Scientist: The surface this binder covers is a stretch of exposed strands and neighbouring loops on 5-hydroxyisourate hydrolase from Pseudomonadota, with acidic side chains among nonpolar patches.

The target sequence is: MVTHGLAGGGTGMISLSTHALDTLSGRPMQGLQVVLERFDGESWWEMSAAATNEDGRIREWPELEVSGLTAGRYRLTFDLQAWCQQHDRPVFFPEATLTFELDSSLPHYHIPLLFAGYGFSTYRGS

The starting 78-residue minibinder is: QEERLYIIFTDRYVYFQDDGGNVIFFMTANRFERLLALLEKEENGKKLSRNERKKLRPYRRILPRLIRIIRRALREQQ

Predicted structure:
Amino acid sequence: MVTHGLAGGGTGMISLSTHALDTLSGRPMQGLQVVLERFDGESWWEMSAAATNEDGRIREWPELEVSGLTAGRYRLTFDLQAWCQQHDRPVFFPEATLTFELDSSLPHYHIPLLFAGYGFSTYRGS
Amino acid sequence: QEERLYIIFTDRYVYFQDDGGNVIFFMTANRFERLLALLEKEENGKKLSRNERKKLRPYRRILPRLIRIIRRALREQQ
Repeated sequence: MVTHGLAGGGTGMISLSTHALDTLSGRPMQGLQVVLERFDGESWWEMSAAATNEDGRIREWPELEVSGLTAGRYRLTFDLQAWCQQHDRPVFFPEATLTFELDSSLPHYHIPLLFAGYGFSTYRGS
Repeated sequence: QEERLYIIFTDRYVYFQDDGGNVIFFMTANRFERLLALLEKEENGKKLSRNERKKLRPYRRILPRLIRIIRRALREQQ
């Protein structure tokens, strides 16, 4: 197998990362399970799933080639229920789903989650 | 080297663990069921569409092991 950019037109491939922070404690959210999906025009298809590391980060997605993602509509779903239950925290938001558009204007996108229990926020980072 | 993989079923996820208890990867239970359906279709001699082949591609290296592990787990239930 050789899927170098010459054969598949691999130029414009995009990488994606996230960082989950528990703003109540100021600590990273380790072990937070996150599902990455892509919209194909009709339905959402699961691309990958990964858990955040000790720093609360996902930089590599297990089912994806190192070459990354193509332009399109994606969403991240964070399993807050599992994390909150593991950390003896109340569950108000059982999950958070962030939908966003990726295009080739940037080679990398960073979509973090700032979680405060009864609130959360995100932004396009770098 | 010895390659033992364990499948852990929960209501939302299916985890694939090694002997040391490390999760190698996981997926939603829904995705697992869809992958099983594709594997069964292929075993029955039916051709997969381009989109179906694309969905199996990330698991290509481990698919034979995955099938073996699933069959072993189902046998152990009986």

How do they meet?

Colleague: All structures and outcomes here are computed predictions, not measurements. The binder's second and third strands lie against the target's Gln33, Val35, Glu46, Ala49, Ala50 and Asp79, while its second helix reaches the target's Trp45 and Glu63.

Scientist: If Y13F and K55I are the only differences from the start, does binding stay the same?

Colleague: No, it's predicted to decrease. The binder's Tyr13, on strand two, packs against target Gln33 and Asp79 and hydrogen-bonds to the latter, while its Lys55, on helix two, rests on target Trp45. The variant has no reliable pose. Losing the tyrosine hydroxyl may matter, but either substitution could be responsible. The start remains the current lead.

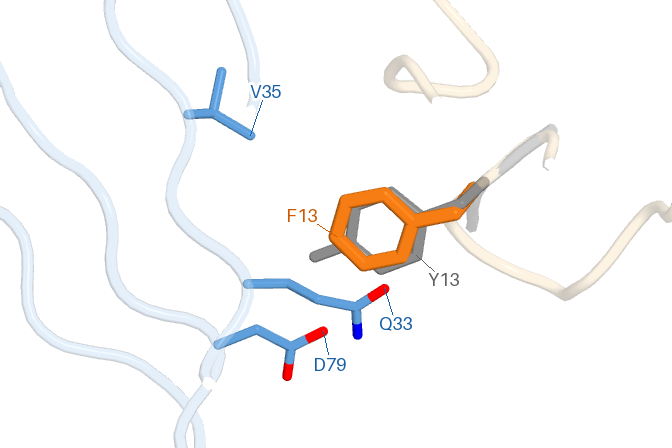
Y13F laid onto the earlier pose, with the old side chain gray, the new one orange, and target Gln33, Val35 and Asp79 blue. These views use one predicted model apiece and draw its polar contacts as dashes; some don't hold up in repeat predictions, and the text doesn't count them.

Scientist: Before I put R12K and K55F on the order sheet, do they hurt binding?

Colleague: No, they're predicted to help, and both carry forward. In a binder loop, Arg12 forms salt bridges with target Asp79 and Glu95; Lys12 keeps only Asp79. Binder Phe55 has no steady contact here, the pose shifts, and binder Thr28 loses its backbone hydrogen bond to target Glu46. These losses don't explain the gain.

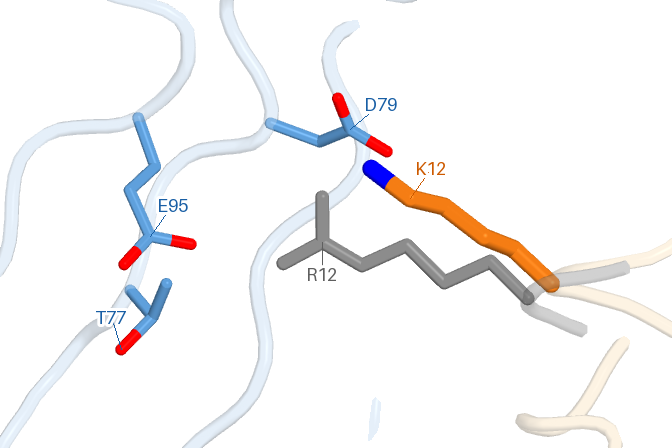
R12K beside target Thr77, Asp79 and Glu95.

Scientist: Will Y15F and F26M let the binder engage more strongly?

Colleague: No, about as strongly in the prediction, so neither is kept. On binder strand two, Phe15 packs against target Gln33 where tyrosine hydrogen-bonds. On strand three, Met26 covers target Gln33, Ala49, Ala50 and Ala51 just as phenylalanine does, suggesting that another nonpolar side chain can serve in this setting.

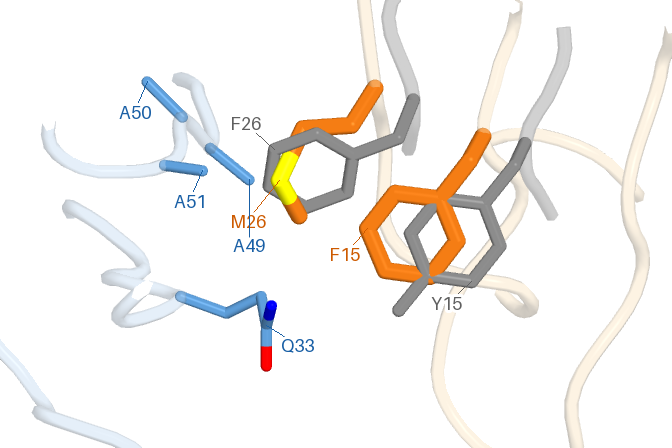
F26M and Y15F with target Gln33, Ala49, Ala50 and Ala51.

Scientist: What is the expected affinity change for F25L with N51Q?

Colleague: A large predicted increase, making this the current lead. Binder position 25, on strand three, touches target Pro62 either way, and position 51, on helix two, has no steady partner either way. Elsewhere, the binder's Thr28 regains its backbone bond to target Glu46, its Tyr15 packs against target Gln33, and its Arg34 meets target Trp45. The whole binder may seat better, though neither substitution can take sole credit.

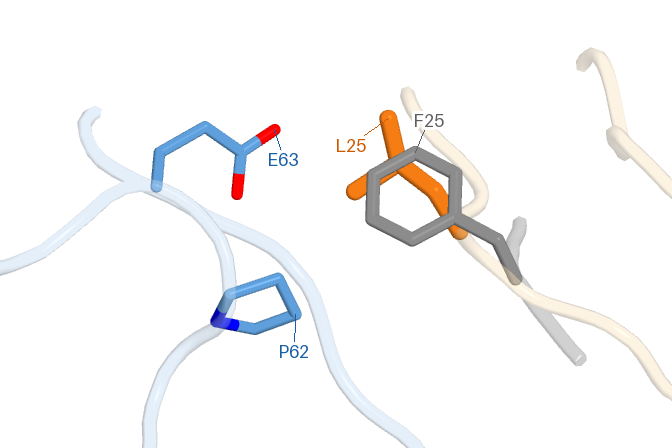
F25L near target Pro62 and Glu63.

Scientist: Do F26M and Y59K improve binding?

Colleague: No, predicted binding is much worse. In the current lead, Phe26 covers the target's alanine patch, and Tyr59, on helix two, packs against and hydrogen-bonds to target Glu63. The variant can't be placed with confidence. Since Met26 is tolerated in an earlier round, the cause could be Lys59, the pairing or the changed background.

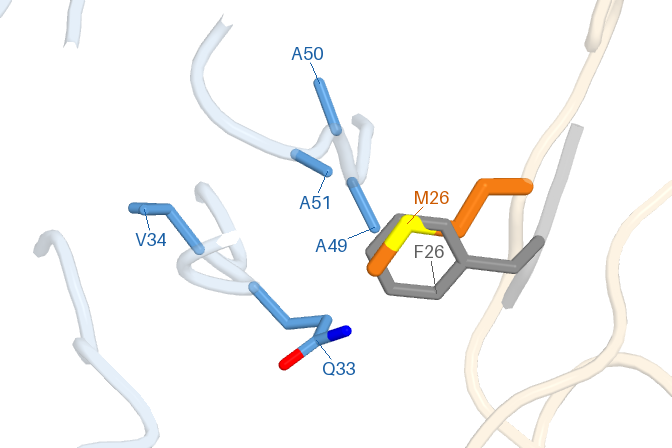
F26M with target Gln33, Val34, Ala49, Ala50 and Ala51.

Scientist: How's binding affected by F26H and R61E?

Colleague: Very negatively, as modelled, with no trustworthy pose. Histidine is more polar than the binder's Phe26 and may suit the target's alanines poorly. Binder Arg61, on helix two, only grazes target Pro62, but glutamate there would bring negative charge toward an acidic loop.

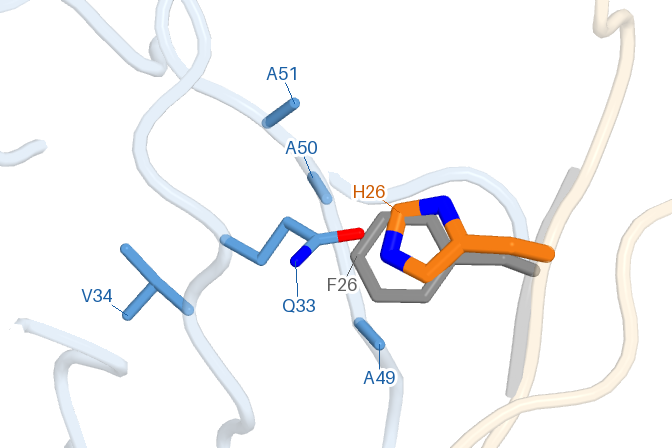
F26H laid onto the earlier pose, near target Gln33, Ala49, Ala50 and Ala51.

Scientist: With only M27F and T28V changed, would binding hold steady?

Colleague: No, it's predicted to fall sharply. Both sit on binder strand three. Met27 hardly reaches target Glu46, whereas Thr28 packs against target Val35 and Glu46 and hydrogen-bonds to Glu46 through backbone and side chain. No dependable pose emerges. Valine has threonine's shape without its hydroxyl, a plausible cost, though the bulky Phe27 could also interfere.

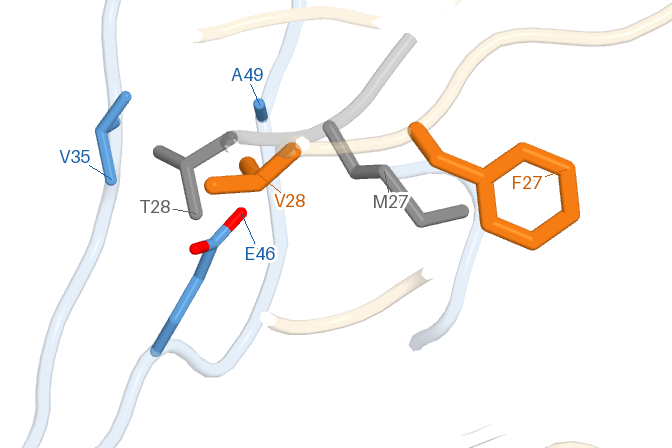
T28V and M27F laid onto the earlier pose, with target Val35, Glu46 and Ala49.

Scientist: Before I order K12R with Y13F, does that pair hurt?

Colleague: Yes, predicted binding suffers badly, and the placement is uncertain. In the current lead, Lys12 and Tyr13 both hold target Asp79. Arginine keeps the charge, but phenylalanine can't donate tyrosine's hydrogen bond. Both rounds with Y13F point toward that hydroxyl without isolating it.

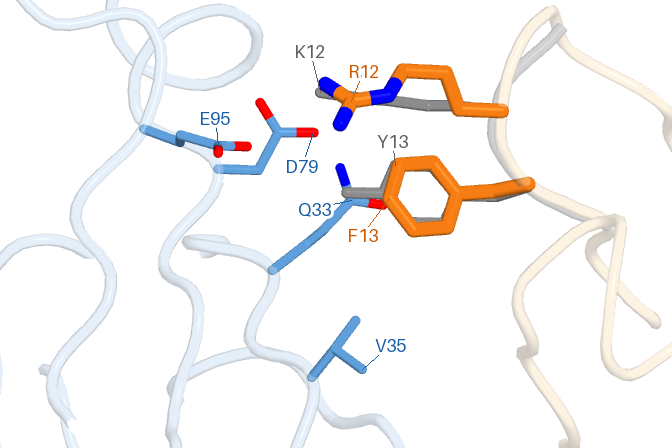
Y13F and K12R laid onto the earlier pose, with target Gln33, Val35, Asp79 and Glu95.

Scientist: Will R31A and Y59K make the binder engage more strongly?

Colleague: Yes, far more strongly in the prediction, and this becomes the current lead. On binder helix one, Ala31 gives up arginine's hydrogen bond to the backbone of target Glu46 but still packs there. Binder Lys59 replaces tyrosine's contacts to target Glu63 with a salt bridge. The binder's Arg34 gains a hydrogen bond to the backbone of target Trp44, its Gln51 meets target Trp45, and its Leu25 meets target Glu63, though some packing on target Gln33 and Ala51 goes. Charge pairing may help, but Y59K fares badly alongside F26M, so its value seems to depend on context.

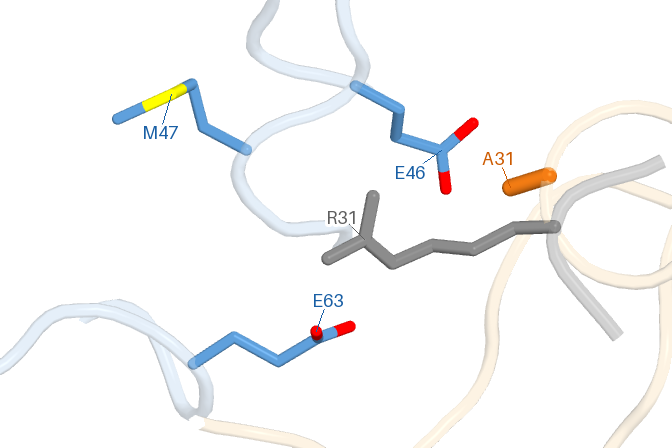
R31A with target Glu46, Met47 and Glu63.

Scientist: What affinity change is expected from L25V and Q51Y?

Colleague: A predicted decrease. Binder Val25 touches target Pro62 where leucine touches Glu63, and binder Tyr51 keeps target Trp45 while adding Asp40. The shorter, branched valine may fit the loop less well, or tyrosine's extra contact may be unhelpful.

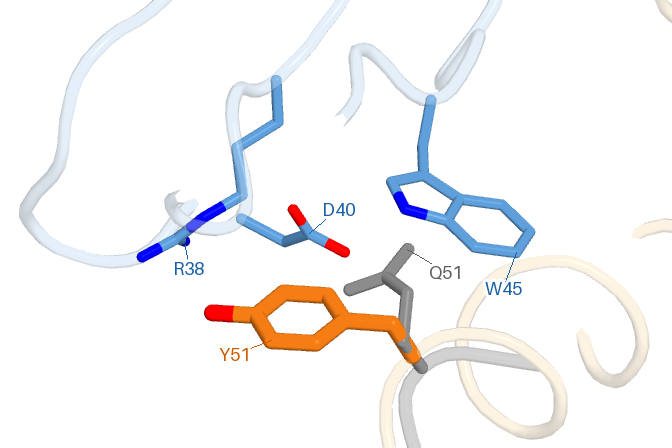
Q51Y with target Arg38, Asp40 and Trp45.

Scientist: Does T28H with I62M improve binding?

Colleague: No, it makes computed binding far worse, with no reliable pose. A histidine ring may not fit where binder Thr28 nestles against target Val35 and Glu46. Binder Ile62, on helix two, packs against target Glu63, so the more flexible methionine could contribute too.

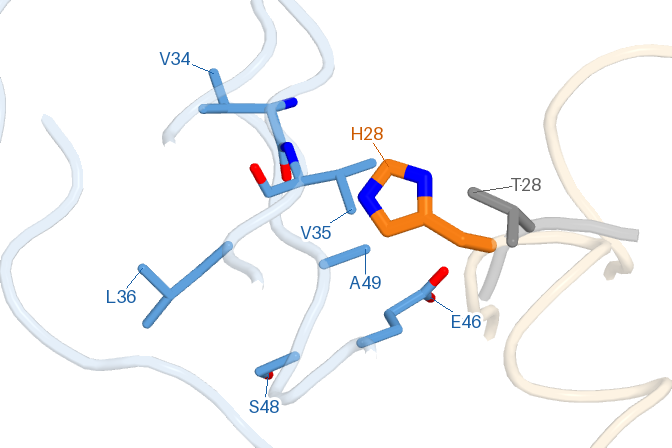
T28H laid onto the earlier pose, among target Val35, Glu46, Ser48 and Ala49.

Scientist: How does binding respond to K12R and P58R?

Colleague: Negatively, by prediction. Binder Arg12 adds a salt bridge to target Glu95 while keeping Asp79. On binder helix two, Pro58 rests against target Glu63, whereas Arg58 reaches target Met47 and hydrogen-bonds to the backbone of Glu46. The new contacts don't explain the decline; losing proline's packing or rigidity might.

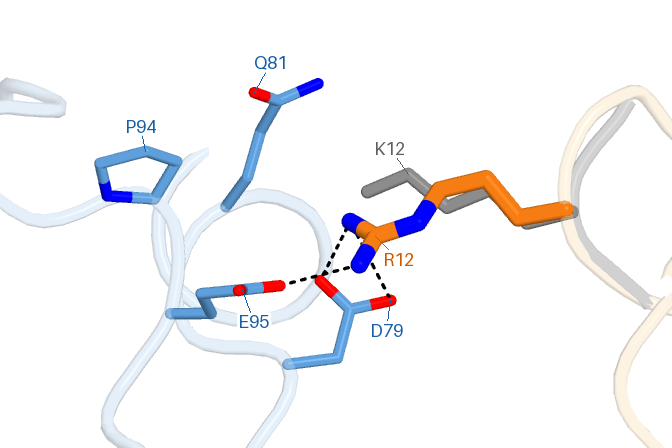
K12R with target Asp79, Gln81, Pro94 and Glu95.

Scientist: If K12Q and I62L are the only changes, is binding the same?

Colleague: No, it's expected to drop steeply. Binder Gln12 loses lysine's salt bridge and merely brushes target Asp79 and Gln81. Binder Leu62 packs against target Glu63 as isoleucine does, so the lost charge is the likelier cause.

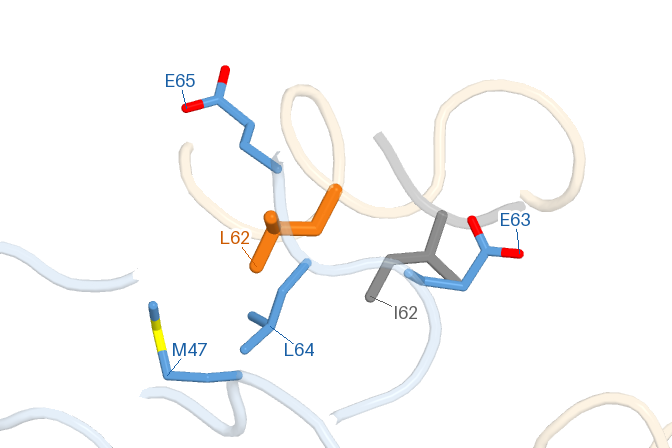
I62L, with the old binder laid onto the new pose, near target Met47, Glu63, Leu64 and Glu65.

Scientist: Before P58S and R61Y go on the order sheet, do they harm binding?

Colleague: Yes, modelled binding suffers. Binder Ser58 still touches target Glu63. Binder Tyr61 trades arginine's hydrogen bond to that residue's backbone for packing on target Val66, and binder Ile62 loses its contact with Glu63. The hold on this loop probably loosens.

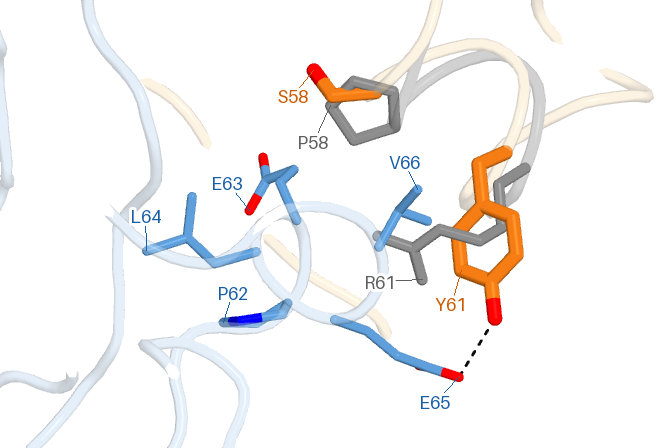
R61Y and P58S along target Pro62 through Val66.

Scientist: Will F26E and R57E give stronger engagement?

Colleague: No, much weaker in the prediction, with no settled pose. Binder Glu26 would put a charge where phenylalanine covers target Gln33, Ala49 and Ala50. Binder Arg57, on helix two, forms a salt bridge with target Glu65, so glutamate there could turn attraction into repulsion.

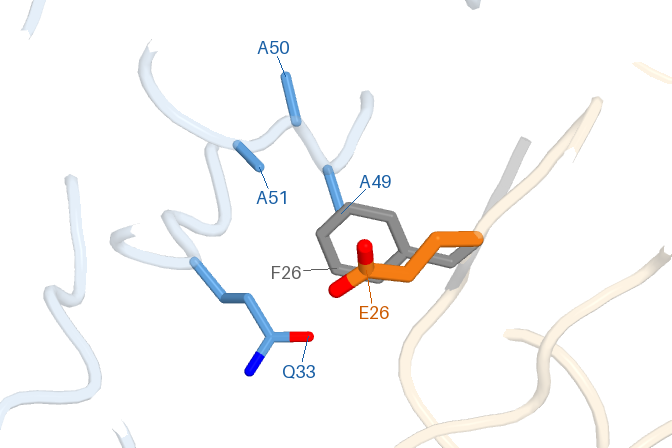
F26E laid onto the earlier pose, with target Gln33, Ala49, Ala50 and Ala51.

Scientist: What is the expected affinity change for F26E with K59P?

Colleague: A large predicted decrease, again without a credible placement. Burying glutamate against the target's alanines is probably costly. Proline at binder position 59 removes the lysine that pairs with target Glu63 and may distort the helix.

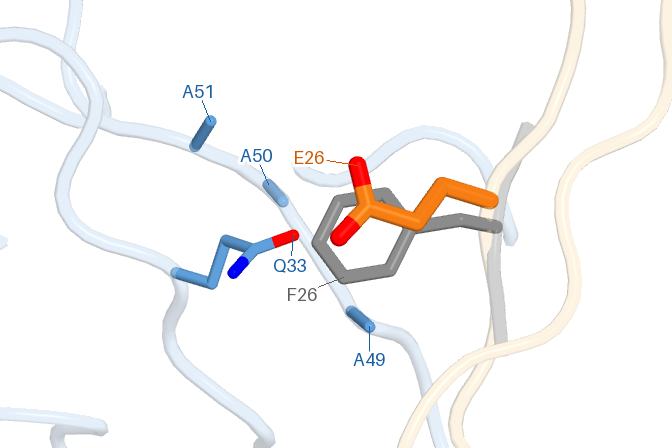
F26E overlaid on the earlier pose, beside target Gln33, Ala49, Ala50 and Ala51.

Scientist: Which design comes out best overall?

Colleague: The one carrying R12K, F25L, R31A, N51Q, K55F and Y59K. It's predicted to bind far better than the start, with a confidently modelled interface in which its Phe55 now packs against target Trp45.

Its sequence is: QEERLYIIFTDKYVYFQDDGGNVILFMTANAFERLLALLEKEENGKKLSRQERKFLRPKRRILPRLIRIIRRALREQQ

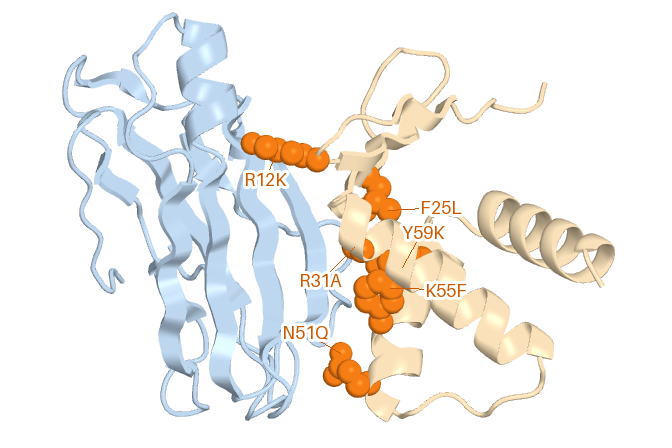
The whole final complex, with the target pale blue, the binder pale orange, and side chains that differ from the start as orange spheres.

Scientist: So what does this target want from a binder?

Colleague: The substitutions come in pairs, so single-position preferences are inferences. At target Asp79, the predictions favor a binder with lysine at 12 and tyrosine at 13. They favor a nonpolar side chain at binder position 26 over the target's alanines, with phenylalanine safer than methionine, and threonine at 28 to pack against target Val35 and hydrogen-bond to Glu46. A small alanine suffices at binder position 31.

Around target Trp45, the favored binder packs Arg34, Gln51, Glu52 and Phe55. It surrounds target Glu63 with its Leu25, Pro58, Lys59, Arg61 and Ile62, and pairs its Arg57 with target Glu65, combining nonpolar packing with positive charge.

The predictions disfavor binders that lose the charge at 12 or the hydroxyls at 13 and 28, put polar residues at 26 or proline at 59, or bring glutamates toward the target's acidic loop.